Q: The target is Phage Tail Protein X from Acidaminococcaceae, possibly just one domain of it: MAKTYYTIQGDMWDGIAKKLYDDESGVNALLEVNQQYADIVVFPAGIILDVPDYEKPTPTSLLPPWRR

The starting binder is an antibody Fv: VH: QVQLVESGGGVVRPGRSLRLSCAASGFTFSSSNMNWVRQAPGKGLEWVAYIMSVLGLKYYRDSVKGRFTISRDDSKNTLYLQMNSLRTEDTAVYYCARDLIIQTEPLFYTQIMDVWGLGTTVTVSS VL: DIVMTQSPLSLSVTPGEPASISCRSSQSPQETLYSINRDWYLQKPGHSPQLLIYLISDRYSGVPDRFSGSGSGTEYTLKISRVEAEDVGVYYCMQRVGRRITFGQGTKLEIK

Here is the predicted structure of the unmutated complex.
């Protein structure tokens, strides 16, 4: 279920994704629902972000060859 | 004590303009997000507009977009609603309401309209 | 547009009896990636609205425990376990999806 994050001063997209999903690649999921902020590099405190559900992909190199 | 007091309502003809004010006290206005909500006579509540404290970002219901402008002056602790091209369907009591941020879990928050003003009446009639 | 439909629109209750008000959203939670916040407000006669319940079931500060909220999916409910005279007024459900706020049409509660 999607939730809401409230930024702190100095937050950046990848750091927020790391905090919320433990995965910097989660930035893409965050950006999908927060496009109005896409050009912010360093966040001020007080921006409200929607936080959609996201799961880390399983790296293909960690799967055995018979498990596609 | 936390308080919001609206003013600036009145009786106007269609096509005219009004500017509403909402004076805030008892809290840090400059860090609070704010709403305007209206209520037509004998009708229910209708959200009108929202302004963030950060970056001054503004959001409107579709029926007022392009006609109404929400704004704030943090040095005066005052929220405004500039209403242009008024229509009879804009007739309502206008409330301002504080949008309070509450932490619900580690890293997660919600917003509530916890404090409302007393309202100011706008009547648009020929 | 999202429509919030309350049921019933009017309710007449004997003091001490329970009351239940439901609210249905036209938007399924599965139709959006945005968070959905759902609240209940009371407007007593001659007063501005006041918050009762937020996030479906959390009571706001000072709200008596006879008020409770529940729900899932598109429908959520406000219950009053024992109605008192001070509970008279119009109850509004509200939904916030992203930055869009929508109220239900209201349920008037009166004492028999």
């Amino acid at each position: 279920m999607a939730k809401t994050y409230y930024t702190i001063q100095g937050d950046m997209w990848d750091g927020i994704a790391k905090k919320l999903y433990d995965d910097e690649s989660g930035v893409n999921a965050l950006l999908e629902v927060n496009q109005q902020y896409a050009d912010i590099v360093v966040f001020p405190a007080g921006i409200i972000l929607d936080v959609p559900d996201y799961e880390k992909p399983t790296p293909t190199s960690l799967l055995p060859p018979w498990r596609r | 004590q936390v308080q919001l007091v609206e003013s600036g309502g009145g009786v106007v003809r269609p096509g005219r303009s009004l500017r509403l004010s909402c004076a805030a006290s008892g809290f840090t206005f400059s860090s609070s997000n704010m709403n305007w909500v209206r209520q037509a006579p004998g009708k229910g509540l209708e959200w009108v507009a929202y302004i963030m404290s950060v970056l001054g970002l503004k959001y409107y219901r579709d029926s007022v977009k392009g006609r109404f402008t929400i704004s704030r002056d943090d040095s005066k602790n005052t929220l405004y609603l500039q209403m242009n091209s008024l229509r009879t369907e804009d007739t309502a009591v206008y409330y301002c309401a504080r949008d309070l941020i509450i932490q619900t879990e580690p890293l997660f928050y919600t917003q509530i309209m916890d404090v409302w003003g007393l309202g100011t009446t706008v009547t648009v009639s020929s | 547009d999202i429509v919030m439909t309350q049921s019933p629109l009017s309710l007449s209750v004997t003091p001490g009896e329970p009351a239940s008000i439901s609210c249905r959203s036209s938007q399924s939670p599965q139709e959006t990636l945005y968070s959905i916040n759902r609240d209940w407000y009371l407007q007593k006669p001659g007063h501005s609205p006041q918050l009762l319940i937020y996030l479906i079931s959390d009571r706001y500060s000072g709200v008596p425990d006879r008020f409770s909220g529940s729900g899932s999916g598109t429908e959520y409910t406000l219950k009053i376990s024992r109605v008192e005279a001070e509970d008279v007024g119009v109850y509004y459900c509200m939904q916030r999806v992203g930055r869009r706020i929508t109220f239900g049409q209201g349920t008037k509660l009166e004492i028999k």

Where do they meet?

A: Heavy CDR-H3 lies along target Lys3 to Tyr6 and reaches the helix bearing Lys19 and Leu20. CDR-H2 covers target Tyr37, Pro44, Gly46 and Ile47, while the light chain meets the N-terminus, Glu32, Val33 and Asp50. Numbering is sequential along each chain. All structures and binding outcomes here are computed, not measured.

Q: What happens with heavy Tyr109Ala in CDR-H3 plus light Ser35Ala in CDR-L1?

A: Predicted affinity is about the same, so the start remains the reference, the design to beat. Heavy Ala109 loses the packing against target Tyr5 and Tyr6, and light Ala35 loses the side-chain hydrogen bonds to target Thr4 and Asp50. Both keep their backbone hydrogen bonds, which may explain the tolerance.

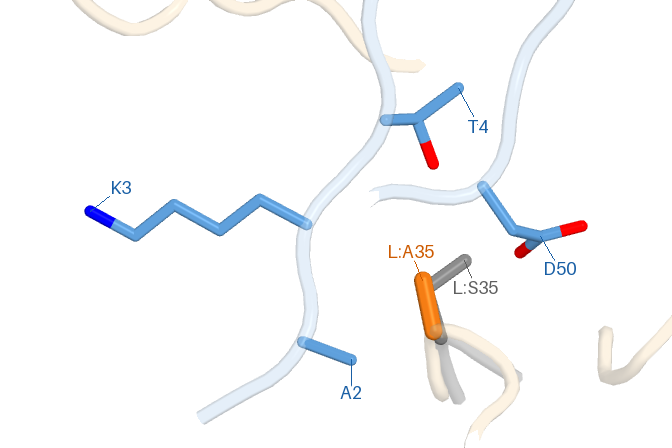
Light Ser35Ala, with the old side chain gray, the new one orange, and target Ala2, Lys3, Thr4 and Asp50 blue. Dashes in these pictures mark polar contacts in a single prediction; the text follows the consensus of the predictions, so the two can differ.

Q: And heavy Leu55Lys, in CDR-H2?

A: Computed binding goes down. Lysine reaches target Tyr37 and forms a salt bridge with Asp39, but heavy positions 55 and 52 both lose contact with target Ile47. The charge pair probably fails to repay that lost hydrophobic packing.

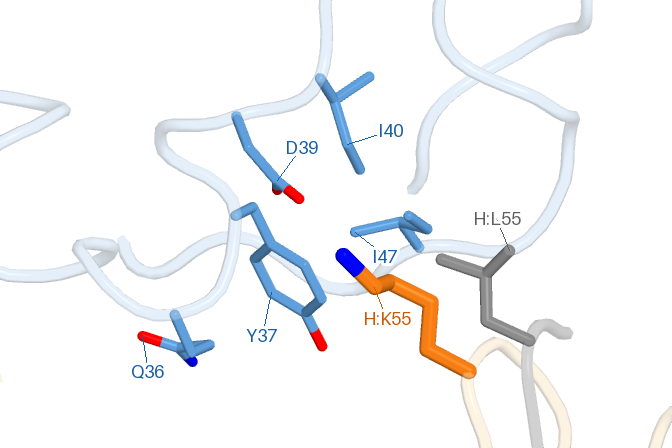
Heavy Leu55Lys near target Tyr37, Asp39 and Ile47.

Q: How does light Ser35Gln fare?

A: Predicted affinity rises, and this design becomes the reference. Glutamine still rests against target Ala2 and Lys3 and hydrogen-bonds to Thr4, though it gives up serine's bonds to Asp50. Elsewhere, heavy Leu55 gains contact with target Tyr37. These contacts do not clearly explain the gain.

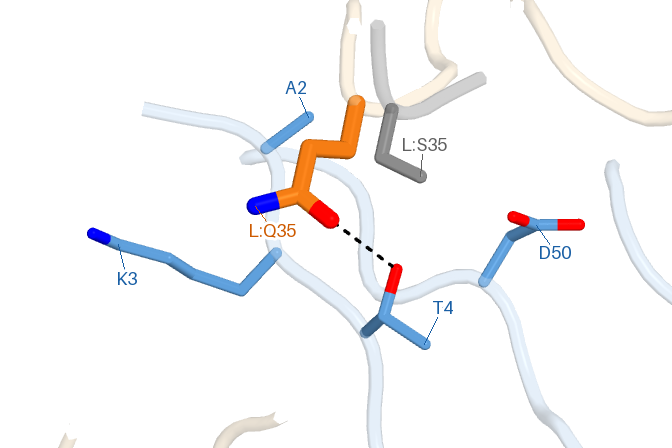
Light Ser35Gln with target Ala2, Lys3, Thr4 and Asp50.

Q: What about light Leu33Ile, in the same loop?

A: It underperforms in silico. Leucine lies against both Glu32 and Val33 on a target helix, whereas isoleucine touches only Val33. Branching closer to the backbone seems to suit this surface less well, despite the similar size and hydrophobicity.

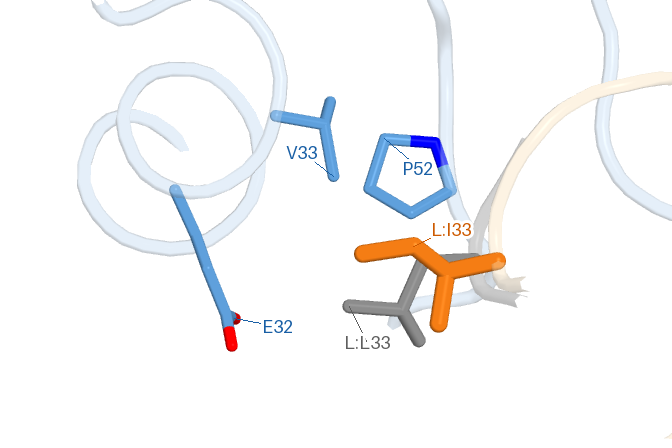
Light Leu33Ile beside target Glu32 and Val33.

Q: What do heavy Leu55Asp and Tyr59Asn do together in CDR-H2?

A: Computed binding holds roughly level, and the reference stays. Asp55 keeps contact with target Tyr37 and Ile47 and adds a hydrogen bond to Tyr37. That may offset heavy Leu57 leaving the same ring. Heavy Tyr59 only grazes the target, and its replacement makes no lasting contact.

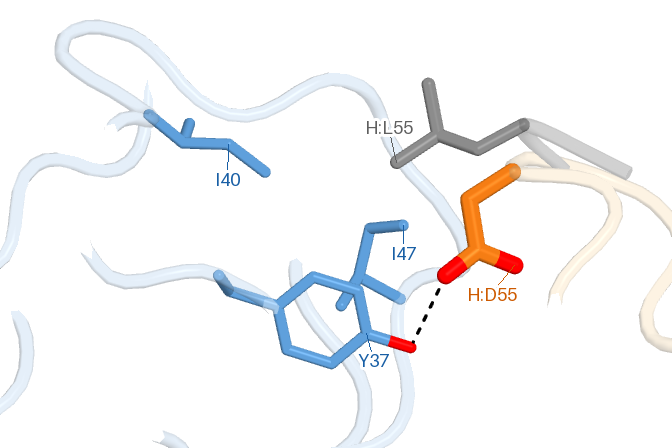
Heavy Leu55Asp with target Tyr37, Ile40 and Ile47.

Q: And heavy Met52Glu, also in CDR-H2?

A: This mutation is predicted to stabilize the complex and joins light Gln35 in the reference. Methionine by now only brushes target Tyr37, Gly46 and Ile48. Glutamate packs against Tyr37 and hydrogen-bonds to it, plausibly because a carboxylate is a good partner for a tyrosine hydroxyl. Light Tyr34 also gains a hydrogen bond to the backbone of target Val33.

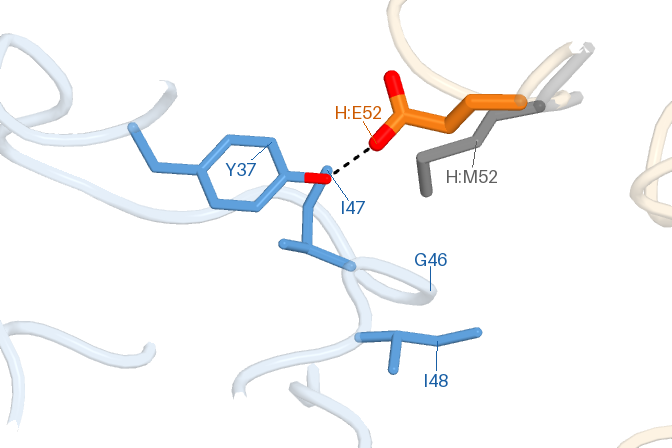
Heavy Met52Glu among target Tyr37, Gly46, Ile47 and Ile48.

Q: What does heavy Tyr109Phe do?

A: It leaves predicted affinity essentially unchanged and is not kept. Phenylalanine makes the same backbone hydrogen bond with target Thr4 and the same contacts with Tyr5 and Tyr6, so the hydroxyl appears dispensable.

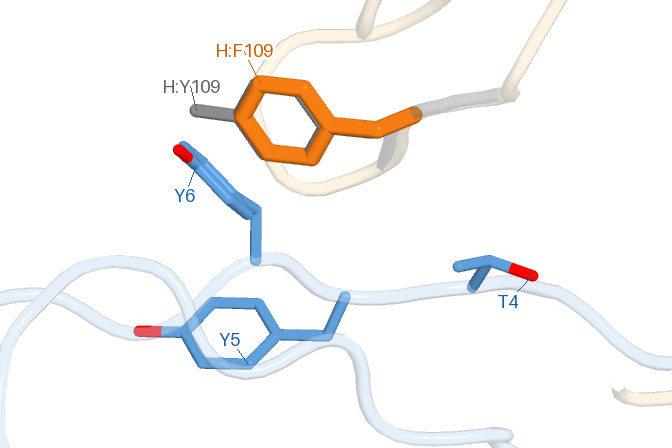
Heavy Tyr109Phe along target Thr4, Tyr5 and Tyr6.

Q: How about heavy Asn33Glu, in CDR-H1, with heavy Glu52Arg?

A: Predicted affinity falls. Both new residues contact target Ile48, and arginine hydrogen-bonds to its backbone, but the bond from position 52 to target Tyr37 is gone. Light Arg99 and Tyr34 also lose their bonds to the target backbone at Ile48 and Val33, respectively. The new arginine may be displacing an existing partner, though the two mutations cannot be separated here.

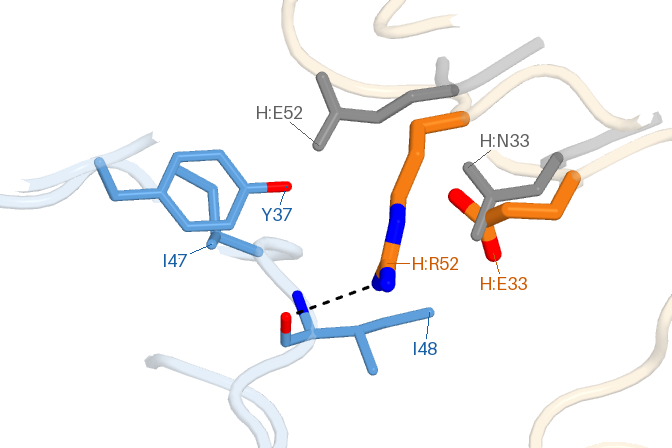
Heavy Glu52Arg and Asn33Glu with target Tyr37, Ile47 and Ile48.

Q: In CDR-H3, what comes of heavy Ile101Trp plus Leu107Tyr?

A: The pair underperforms in silico. Trp101 keeps isoleucine's contact with target Tyr6 but loses Ile48. Tyr107 stays on target Lys19 and Leu20 and adds Tyr5, which heavy Tyr109 stops touching. The larger rings seem to redistribute the packing without improving it.

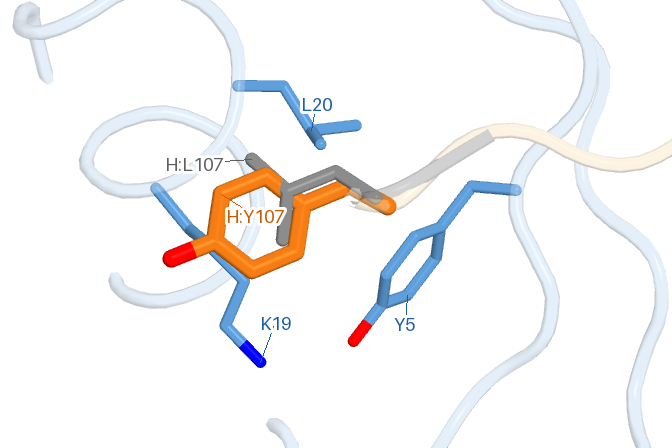
Heavy Leu107Tyr near target Tyr5, Lys19 and Leu20.

Q: And heavy Phe108His?

A: It is predicted to destabilize the complex. Phenylalanine nestles against target Lys3, Leu20 and Val51, while histidine retains only Lys3. A smaller, more polar ring is probably a poor match for the hydrophobic patch that Leu20 and Val51 form.

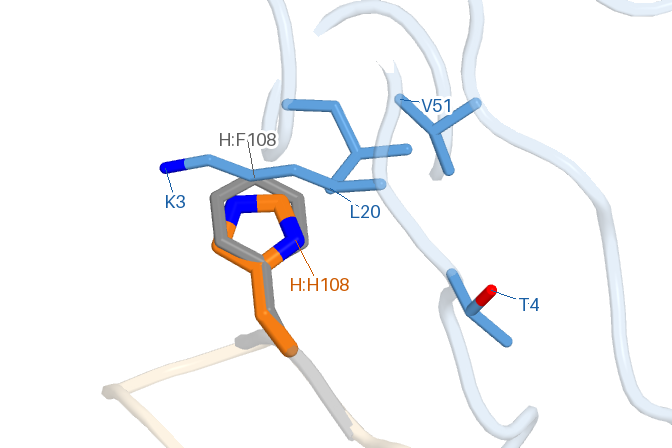
Heavy Phe108His with target Lys3, Leu20 and Val51.

Q: What about heavy Tyr50Ile, in CDR-H2?

A: Computed binding is about even, so the reference stands. Tyrosine only skims target Ile48, and isoleucine has no stable contact. Heavy Glu52 loses packing against target Tyr37, and light Tyr34 its bond to target Val33, with no evident cost.

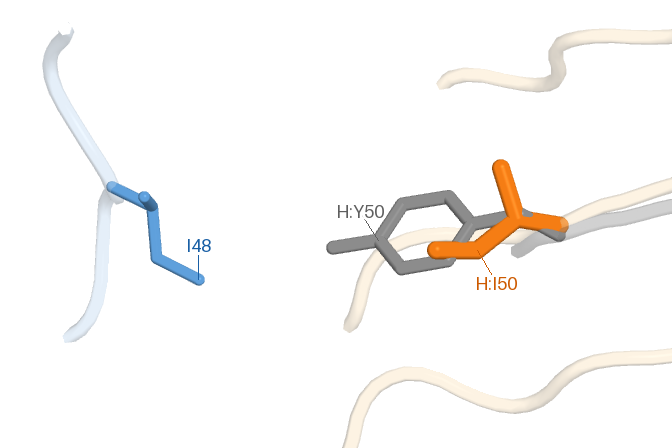
Heavy Tyr50Ile near target Ile48.

Q: How does heavy Tyr59His with Leu107Gly compare?

A: Predicted affinity falls sharply. Glycine has no side chain to cover target Lys19 and Leu20, and it may also loosen CDR-H3. Position 59 loses only a glancing contact with target Gln36, so Leu107Gly is the likelier cause, although no design isolates it.

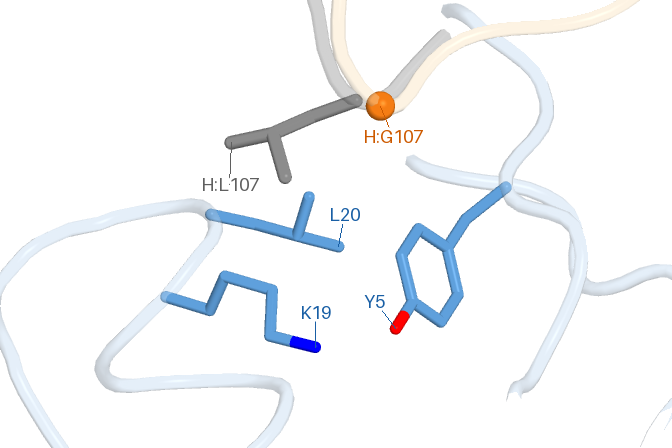
Heavy Leu107Gly with target Tyr5, Lys19 and Leu20.

Q: And heavy Ser53Ala with Tyr109Val?

A: This design outperforms the reference in silico, and both mutations carry forward. Val109 keeps the backbone hydrogen bond with target Thr4 and packs against Thr4 and Tyr6 instead of Tyr5 and Tyr6. Valine favors an extended backbone, which may suit pairing with this target strand. In CDR-H2, neither residue at 53 holds a target contact, and heavy Val54 loses target Gly46. The gain could come from either mutation or both.

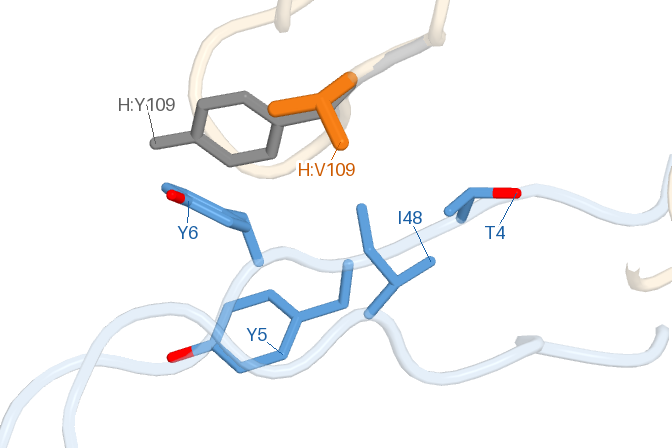
Heavy Tyr109Val along target Thr4, Tyr5 and Tyr6.

Q: What happens with light Tyr34Asn, in CDR-L1?

A: Computed binding goes down steeply, and the binder sits differently on the target. Tyrosine lies against target Val33 and Asp50, whereas asparagine ends up by Tyr5 and Tyr6, hydrogen-bonded to the Tyr6 backbone. This suggests that the aromatic ring helps set the binding orientation.

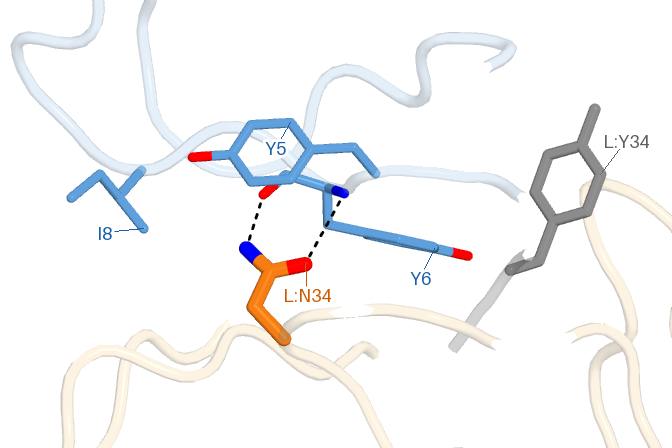
Light Tyr34Asn with target Tyr5, Tyr6 and Ile8, the old binder overlaid on the new pose.

Q: What about heavy Ile101Val plus Phe108Gln?

A: Together they are predicted to destabilize the complex. Val101 still touches target Tyr6 and Ile48, but Gln108 loses Leu20 and Val51. Heavy Glu105 also loses its salt bridge with target Lys3, while heavy Val109 picks up target Tyr5. The resemblance to Phe108His points to position 108 as the probable cause.

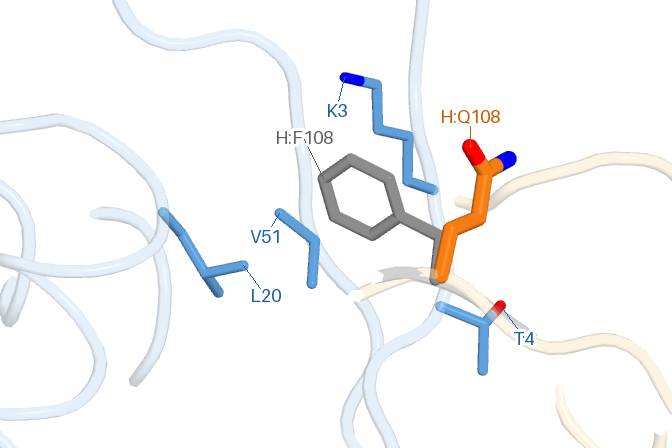
Heavy Phe108Gln beside target Lys3, Leu20 and Val51.

Q: How does heavy Glu52Ser do?

A: Predicted affinity falls. Serine seems too short to reach target Tyr37, and both the hydrogen bond and the packing disappear. Of methionine, arginine, serine and glutamate, only glutamate makes that bond, which supports its importance.

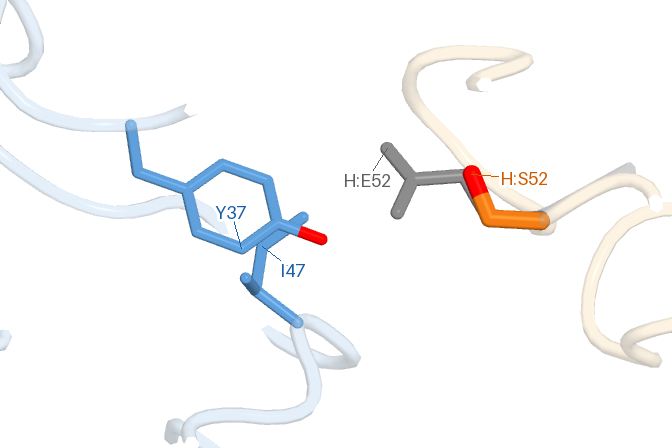
Heavy Glu52Ser near target Tyr37 and Ile47.

Q: And heavy Phe108Tyr with light Gln35Ile?

A: This design underperforms in silico by a wide margin. Its placement on the target is too uncertain to describe new contacts. Tyrosine might push a hydroxyl against target Leu20 and Val51, and isoleucine cannot make glutamine's side-chain hydrogen bond to target Thr4, but both explanations are conjecture.

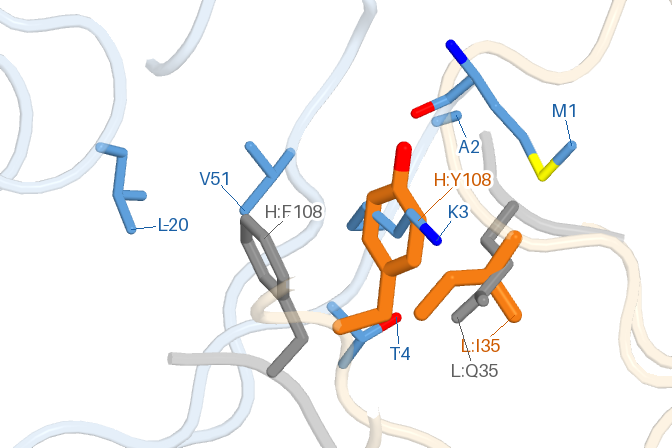
Heavy Phe108Tyr and light Gln35Ile overlaid on the earlier pose, with target Lys3, Thr4, Leu20 and Val51.

Q: Which design comes out best overall?

A: The one with light Ser35Gln and heavy Met52Glu, Ser53Ala and Tyr109Val. It far outperforms the start in silico, and its interface is predicted with confidence: VH: QVQLVESGGGVVRPGRSLRLSCAASGFTFSSSNMNWVRQAPGKGLEWVAYIEAVLGLKYYRDSVKGRFTISRDDSKNTLYLQMNSLRTEDTAVYYCARDLIIQTEPLFVTQIMDVWGLGTTVTVSS VL: DIVMTQSPLSLSVTPGEPASISCRSSQSPQETLYQINRDWYLQKPGHSPQLLIYLISDRYSGVPDRFSGSGSGTEYTLKISRVEAEDVGVYYCMQRVGRRITFGQGTKLEIK

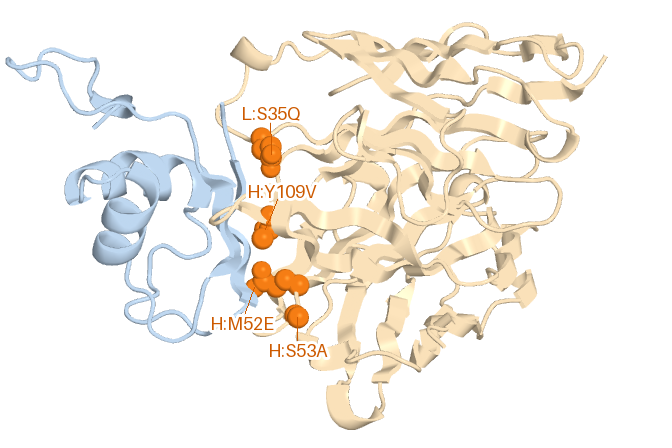
The final complex, with the target pale blue, the binder pale orange and side chains that differ from the start as orange spheres.

Q: So what does this target want from a binder?

A: In heavy CDR-H3, the predictions favor hydrophobic side chains: Phe108 against target Leu20 and Val51, Leu107 over Lys19 and Leu20, and Ile101 across Tyr6 and Ile48. Heavy 109 bonds to target Thr4 through its backbone and accepts several side chains, with valine favored alongside heavy Ala53. In CDR-H2, they favor Glu52 bonded to target Tyr37 and a residue at 55 that stays on target Ile47.

On the light chain, they favor Leu33 against the target helix, aromatic Tyr34 over target Val33 and Asp50, and polar Gln35 at target Thr4. The salt bridges from light Arg99 to target Asp50 and heavy Glu105 to target Lys3 persist, though no mutation probes them directly.

The predictions argue against polar replacements at heavy 108, lysine at heavy 55, serine at heavy 52, isoleucine at light 33 and asparagine at light 34. Arginine at heavy 52, glycine at heavy 107 and larger rings at heavy 101 and 107 also look unfavorable, although that evidence comes only from paired mutations.